# Mutating a minibinder against the HrpB C-terminal domain protein

The target is a bacterial ATP-dependent RNA helicase HrpB C-terminal domain-containing protein.

Target sequence: MPAALRRLLDWRQAARLDELAPERLPVPSGSRIRLDYSDPAAPVLAVKLQETFGWQDAPRIADGRVPVLLHLLSPAGRPVAVTADLASFWRTGYPQVRAELRGRYPRHPWPEDPASAEPTRRASPRRR

Starting minibinder: HAAMVRILRMKRDKKELEKLQKAIQERRRKREKISEEQEEEDNIILRVMALIGKEEEYERRNRQ

The predicted pose of the binder on its target:
């Protein structure tokens, strides 16, 4: 770490910054995705929907005090939904998204219960 | 280095940090290309702002 960076923050402050406002978050798929702090009051995690399967609720940072705003994306990376309440989205929004996108992305998994499903980063191989 | 020294000098001056935040947001709105190093420095500023704001909010709630 550069000497100037050590002078800018004491070691407690630097560790606390990384702990409370991390640059990246792990998602259920194993990817580590950069948080967008452009609006510091509402950090954004832009993530493909299938990489979040298995999550019950959106992640929180700052010792549980700050919910992360999810920008959920299609397999092609296009916006699908924005939510800070993933549990509510699983119940009320996901069924419609599944119905619409299953036809367009048939090689991707579209479980009926995404909160208990296995996440993935890529399309499943087609069965032969 | 220079942006990190500036952040430390402004750590006690919330108004200057807010000015930097607005400048960063404006650059991103205009989609200006900046160096990878400048992008990293901008992200540090924004992460600090997120932490400062939430620490202050938490302290206010706990005093009531």
């Amino acid at each position: 770490m550069p000497a100037a960076l050590r002078r800018l923050l004491d070691w407690r402050q630097a560790a606390r910054l990384d702990e409370l406002a991390p640059e990246r978050l792990p998602v259920p798929s194993g990817s580590r995705i950069r948080l967008d702090y452009s609006d510091p009051a509402a950090p954004v995690l832009a993530v493909k929907l299938q990489e979040t399967f298995g999550w019950q609720d959106a992640p929180r940072i700052a010792d549980g005090r700050v919910p992360v705003l999810l920008h959920l994306l299609s397999p092609a990376g296009r916006p699908v939904a924005v939510t800070a309440d993933l549990a509510s989205f699983w119940r009320t929004g996901y069924p419609q998204v599944r119905a619409e996108l299953r036809g367009r992305y048939p090689r991707h998994p579209w479980p009926e219960d995404p909160a208990s499903a296995e996440p993935t980063r890529r399309a499943s191989p087609r069965r032969r | 280095h220079a942006a990190m020294v500036r952040i430390l000098r402004m750590k006690r001056d919330k108004k200057e940090l807010e000015k930097l935040q607005k400048a960063i947001q404006e650059r991103r709105r205009k989609r200006e290309k900046i160096s990878e190093e400048q992008e990293e420095e901008d992200n540090i500023i924004l992460r600090v702002m997120a932490l400062i704001g939430k620490e202050e909010e938490y302290e206010r709630r706990n005093r009531q």

All structures here are predicted, and every change in binding is computed from those structures rather than measured.

## Design 1: R47V

Modeling suggests that R47V, in the binder's third helix, lowers affinity for the target. A long, positive side chain becomes short and greasy, but neither version can be placed reliably on the target, so contacts cannot explain the loss. The starting design remains the parent, the best so far and the base for the next mutation.

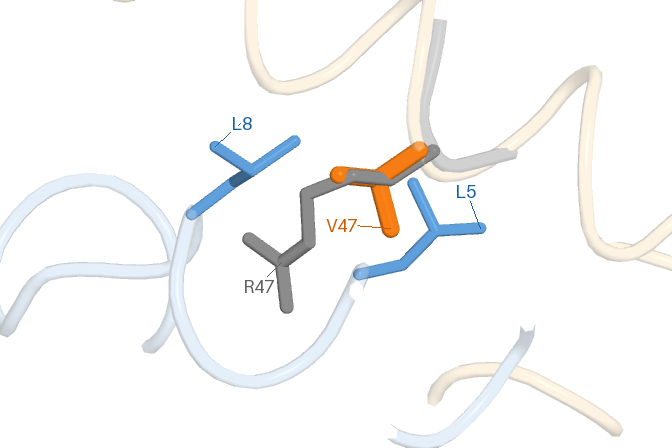
R47V near target Leu5 and Leu8, with the old binder laid onto the new pose, the old side chain gray, the new one orange and target residues blue. Only one of the repeated predictions is pictured each time, with dashes for its possible hydrogen bonds; the text counts only contacts that most of the models share.

## Design 2: L46V+R47K

For this binder, L46V+R47K is predicted to hinder binding. Both mutations in helix 3 are conservative, keeping a hydrophobe at 46 and a positive charge at 47. The pose stays uncertain, leaving the cause open.

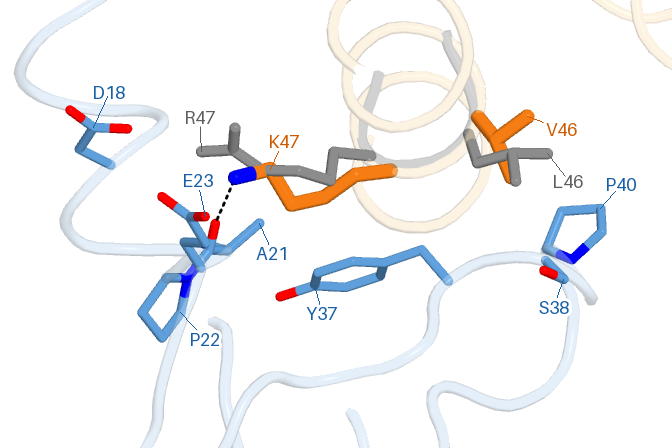
L46V+R47K, with target Asp18, Glu23 and Tyr37.

## Design 3: L46M+L51Y

The expectation is that L46M+L51Y weakens binding. Two helix 3 leucines give way to a flexible methionine and a bulky tyrosine, with no trustworthy pose to interpret.

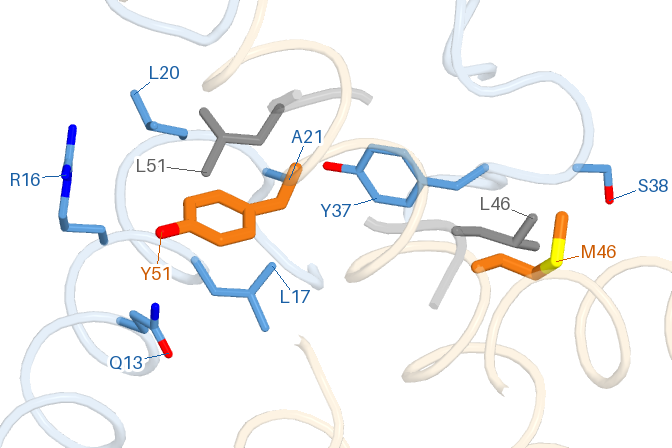
L46M+L51Y, with target Leu17, Leu20 and Tyr37.

## Design 4: L46N+L51Y

With L46N+L51Y, modeled association is disfavored relative to the parent. Position 46 is now polar, and the placement is again unsettled. Tyr51 appears in both this design and the last, but never alone, so it cannot take the blame.

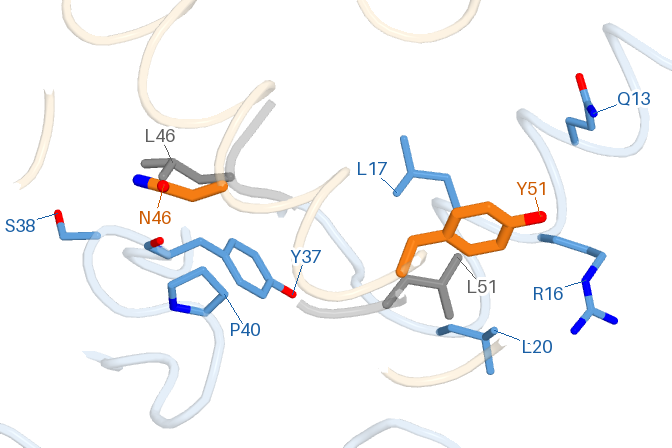
L46N+L51Y, with target Leu17, Leu20, Tyr37 and Pro40.

## Design 5: R47S

Modeling suggests that the binder loses affinity with R47S. A small polar residue, like valine before it, fails to replace arginine, though there is still no dependable pose to show why.

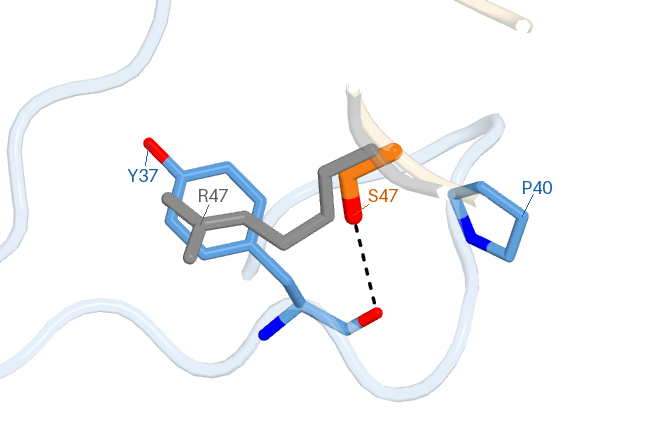
R47S near target Tyr37 and Pro40, with the old binder laid onto the new pose.

## Design 6: M4F

M4F, in helix 1, is predicted to help binding. The binder now takes a well-defined pose, with Phe4 against target Gln13, Arg16, Leu17 and Leu20. A rigid ring probably covers this helical patch of leucines and long polar side chains better than flexible methionine does. This design becomes the parent.

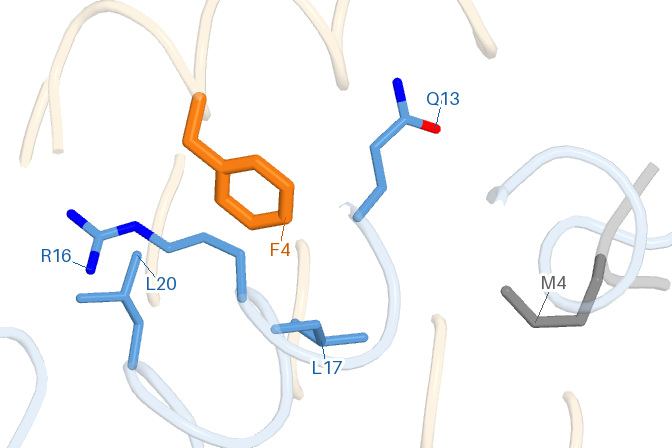
M4F near target Gln13, Arg16, Leu17 and Leu20, with the old binder laid onto the new pose.

## Design 7: E16R+L51F

E16R+L51F is expected to weaken binding greatly. In the parent, Glu16 in helix 2 only grazes target Pro2, while the binder's Leu51 rests on target Leu20 and Ala21. After the mutations, the pose becomes uncertain. The ring may crowd a site that fits leucine, but the charge reversal could also contribute.

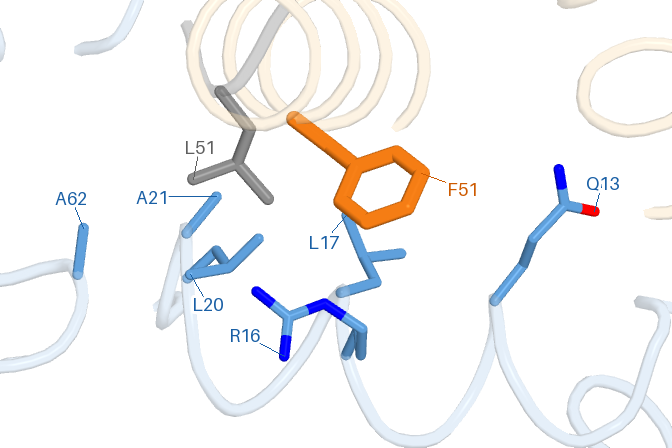
L51F, with target Leu17, Leu20 and Ala21.

## Design 8: I44F

For the binder carrying I44F, computed association is strongly disfavored relative to the parent. Ile44, in helix 3, lies against target Leu5 and Arg6; with phenylalanine there, the binder has no reliable placement. The larger side chain seems hard to accommodate in this parent.

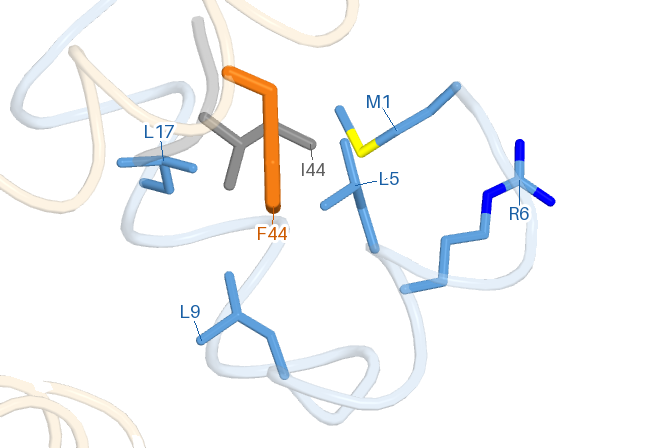
I44F, with target Leu5, Arg6, Leu9 and Leu17.

## Design 9: R12F+I44F

Modeling suggests that the binder gains affinity with R12F+I44F. Its loop residue Arg12 gives up a hydrogen bond to the backbone of target Ala3, and Phe12 instead covers target Leu5, Leu8 and Leu9. Phe44 keeps isoleucine's partners and also reaches target Leu9 and Leu17. Nearby contacts shift: binder Leu8 meets target Leu9, and binder Ile45 replaces Val48 against target Leu5.

Only R12F separates this from Design 8, so it accounts for the reversal. The two rings plausibly share one hydrophobic cluster, although R12F is never tried without Phe44. Both mutations carry forward.

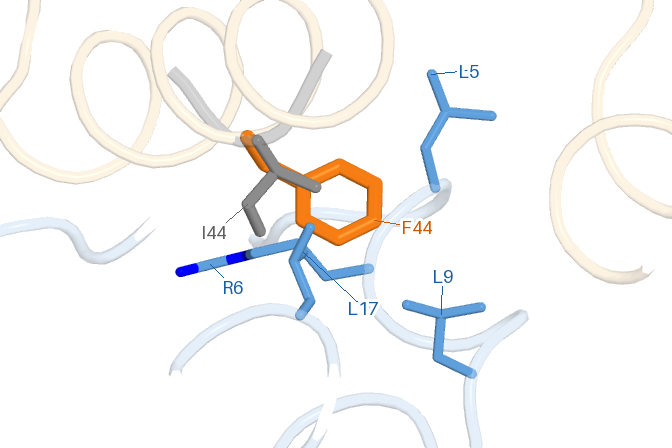
I44F in the double mutant, with target Leu5, Arg6, Leu9 and Leu17.

## Design 10: F4Y+F12V

F4Y+F12V hinders binding in the model. Tyr4 retains the ring's contacts and adds hydrogen bonds to the backbone of target Gln13 and Leu17. Val12, however, loses target Leu9 and only brushes Leu5 and Leu8. Uncovering those leucines is a likely cost, but burying a hydroxyl may be one too.

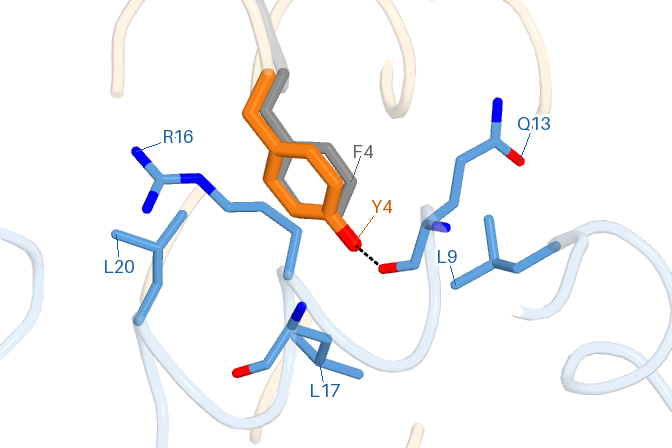
F4Y, with target Gln13, Arg16, Leu17 and Leu20.

## Design 11: R47H

The prediction is that R47H weakens binding. The parent's Arg47 forms salt bridges with target Asp18 and Glu23, hydrogen-bonds to the backbone of Ala21, and lies along Leu17, Ala21 and Tyr37. Histidine keeps the Ala21 and Tyr37 interactions but loses the rest. Shorter and mostly uncharged, it is probably a poor match for this acidic site.

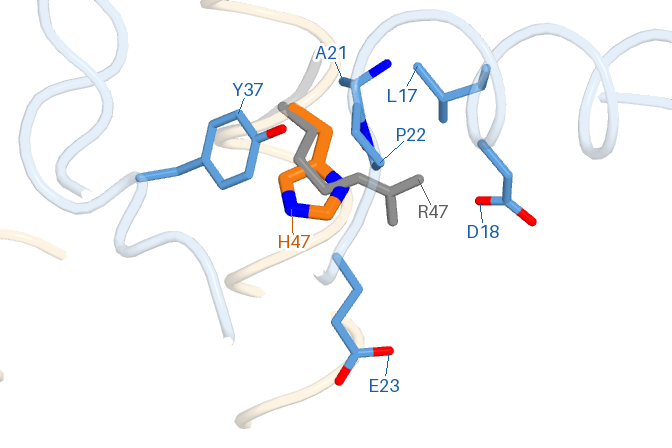
R47H, with target Asp18, Ala21, Glu23 and Tyr37.

## Design 12: E55Q

With E55Q, predicted association is on par with the parent, which stays in place. Neutralizing this helix 3 residue removes its salt bridge to target Arg65, and binder Arg47 also loses its bridge to target Glu23. The contacts don't explain the tie, though salt bridges exposed to water often contribute little.

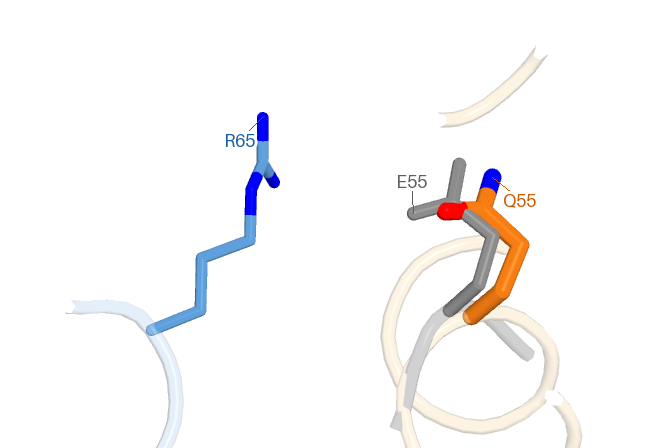
E55Q, with target Arg65.

## Design 13: L8M+F44G

Modeling suggests that L8M+F44G costs affinity. Met8, in helix 1, touches target Leu9 just as leucine does, but Gly44 hardly reaches target Leu5 and Leu17. Binder Glu41 also loses its salt bridge to target Arg6, and Ile45 its contact with target Leu5. Glycine is the likelier culprit, since it removes the ring and tends to loosen helices, but neither mutation is tested alone.

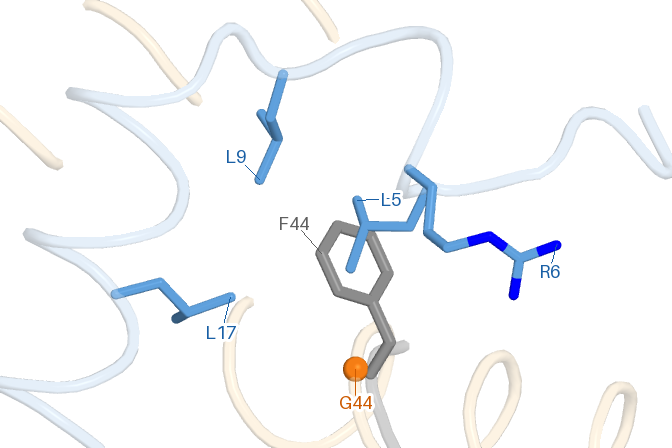
F44G, with target Leu5, Arg6, Leu9 and Leu17.

## Design 14: F4T+E37I

For this binder, F4T+E37I is computed to hinder binding. Thr4 keeps target Arg16 and Leu20 but gives up Gln13 and Leu17, while binder position 37, in helix 3, makes no lasting contact either way. Other contacts come and go, including a lost bridge from binder Arg47 to target Glu23. The smaller footprint at position 4 is the simplest inference.

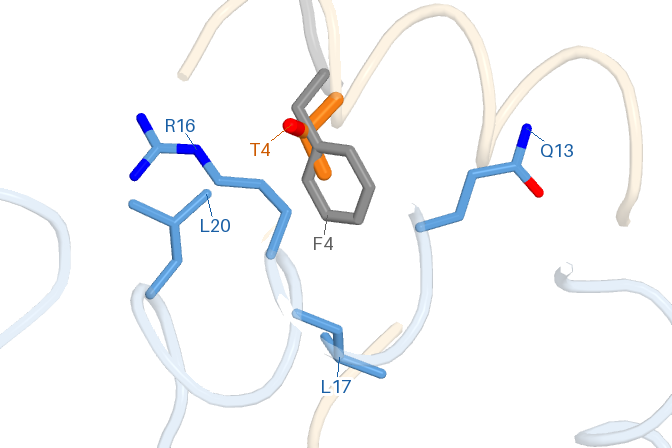
F4T, with target Gln13, Arg16, Leu17 and Leu20.

## Design 15: F4N

F4N is expected to weaken binding. Of the ring's target partners, Asn4 retains only Arg16. This single mutation isolates position 4 and supports the idea that target Leu17 and Leu20 favor a large nonpolar cover.

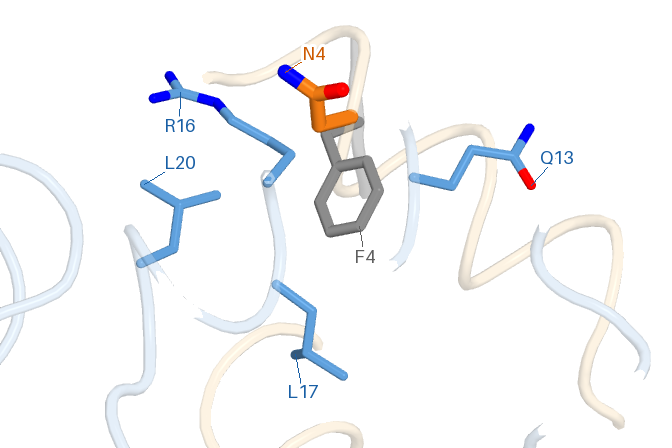
F4N, with target Gln13, Arg16, Leu17 and Leu20.

## Design 16: Q25L+R47S

For the binder carrying Q25L+R47S, modeled association is heavily disfavored relative to the parent. In helix 2, Leu25 still touches target Ser38 but cannot make glutamine's hydrogen bond to its backbone. Ser47 keeps only target Tyr37, losing both salt bridges and the backbone hydrogen bond.

New bridges from binder Glu36 to target Arg24 and Arg34 do not compensate. The loss of Arg47 probably matters, given Designs 5 and 11, but Q25L may add to the damage.

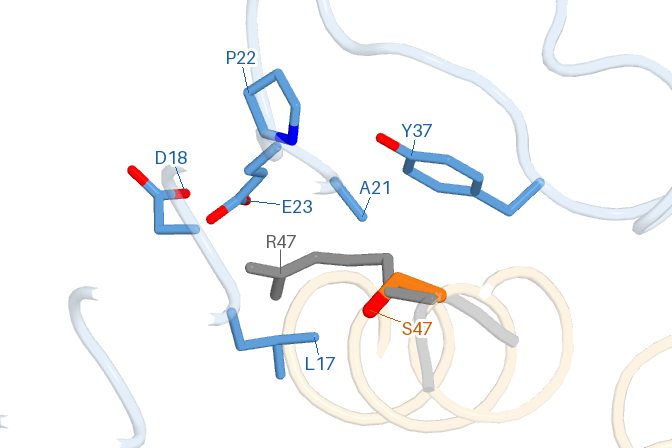
R47S, with target Asp18, Ala21, Glu23 and Tyr37.

## Design 17: H1M

Modeling suggests a large gain in affinity with H1M. At the binder's N-terminus, histidine touches only target Arg65, whereas methionine also reaches Ala62. Its flexible, nonpolar chain may fit better between alanine's methyl group and arginine's hydrocarbon stem, though the added contact looks modest for such a gain. This design becomes the parent.

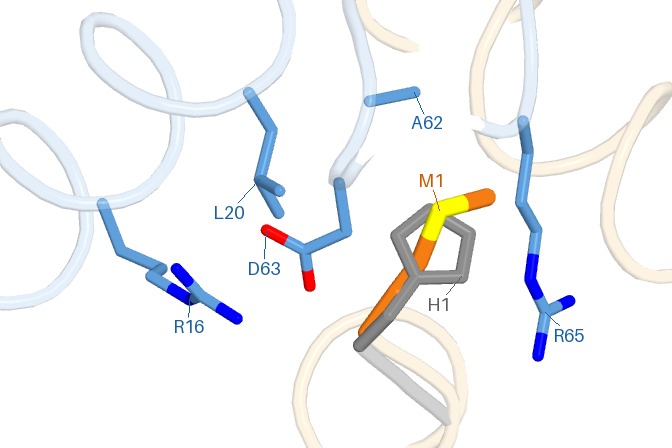
H1M, with target Leu20, Ala62 and Arg65.

## Design 18: G53L+K54A

G53L+K54A is predicted to help binding. Gly53 has no stable partner, while Leu53 settles onto target Pro40 and Ala41. Lys54 leans on target Val66, and Ala54 only skims it and Arg65. Elsewhere, binder Leu51 gains target Leu17, and binder Glu37 loses a bridge to target Arg6.

The new hydrophobic contact may be responsible, and both substitutions could also steady helix 3. Their effects cannot be separated, and both are kept.

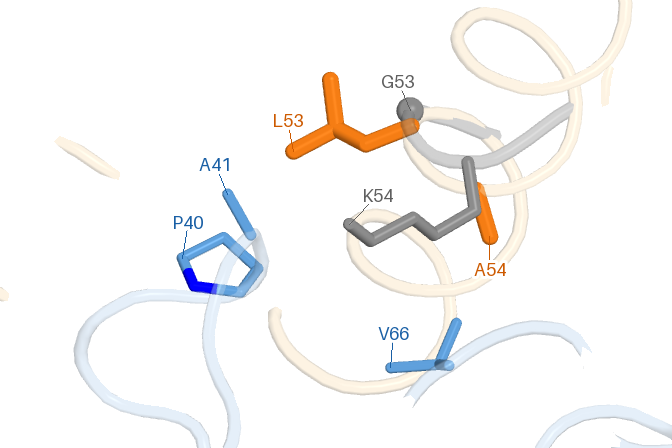
G53L+K54A, with target Pro40, Ala41 and Val66.

## The final design

Design 18 is the best overall. It carries H1M+M4F+R12F+I44F+G53L+K54A, has a confidently modeled interface, and is predicted to bind far better than the start.

Final sequence: MAAFVRILRMKFDKKELEKLQKAIQERRRKREKISEEQEEEDNFILRVMALILAEEEYERRNRQ

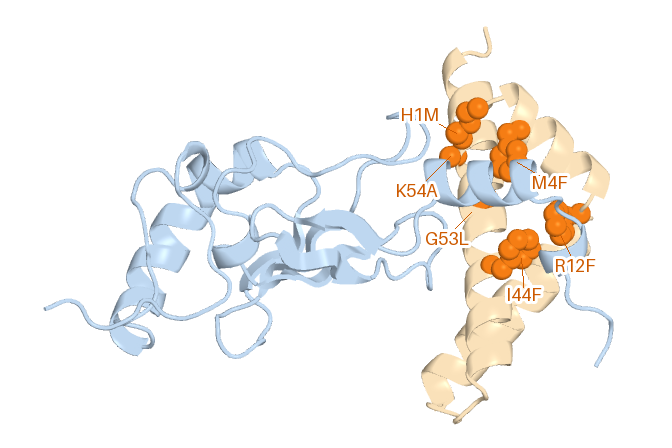
The final complex, with the target pale blue, the binder pale orange and side chains that differ from the start as orange spheres.

## What this target wants

The predictions favor hydrophobic cover for the target's helical leucines: binder Phe4 over Leu17 and Leu20, and binder Phe12 and Phe44 together around Leu5 and Leu9. They also favor nonpolar contacts on the target's loops, with binder Met1 by Ala62 and Arg65, and binder Leu53, tried only alongside Ala54, by Pro40 and Ala41.

The main polar anchor appears to be binder Arg47, facing target Asp18 and Glu23; every design that replaces it fares worse. The charge on binder Glu55, by contrast, looks dispensable.

The predictions argue against small or polar residues at binder position 4, and against Phe44 without Phe12. More tentatively, because the evidence comes from paired mutations, they also discourage shrinking position 12 or 44, or putting an aromatic ring in place of Leu51.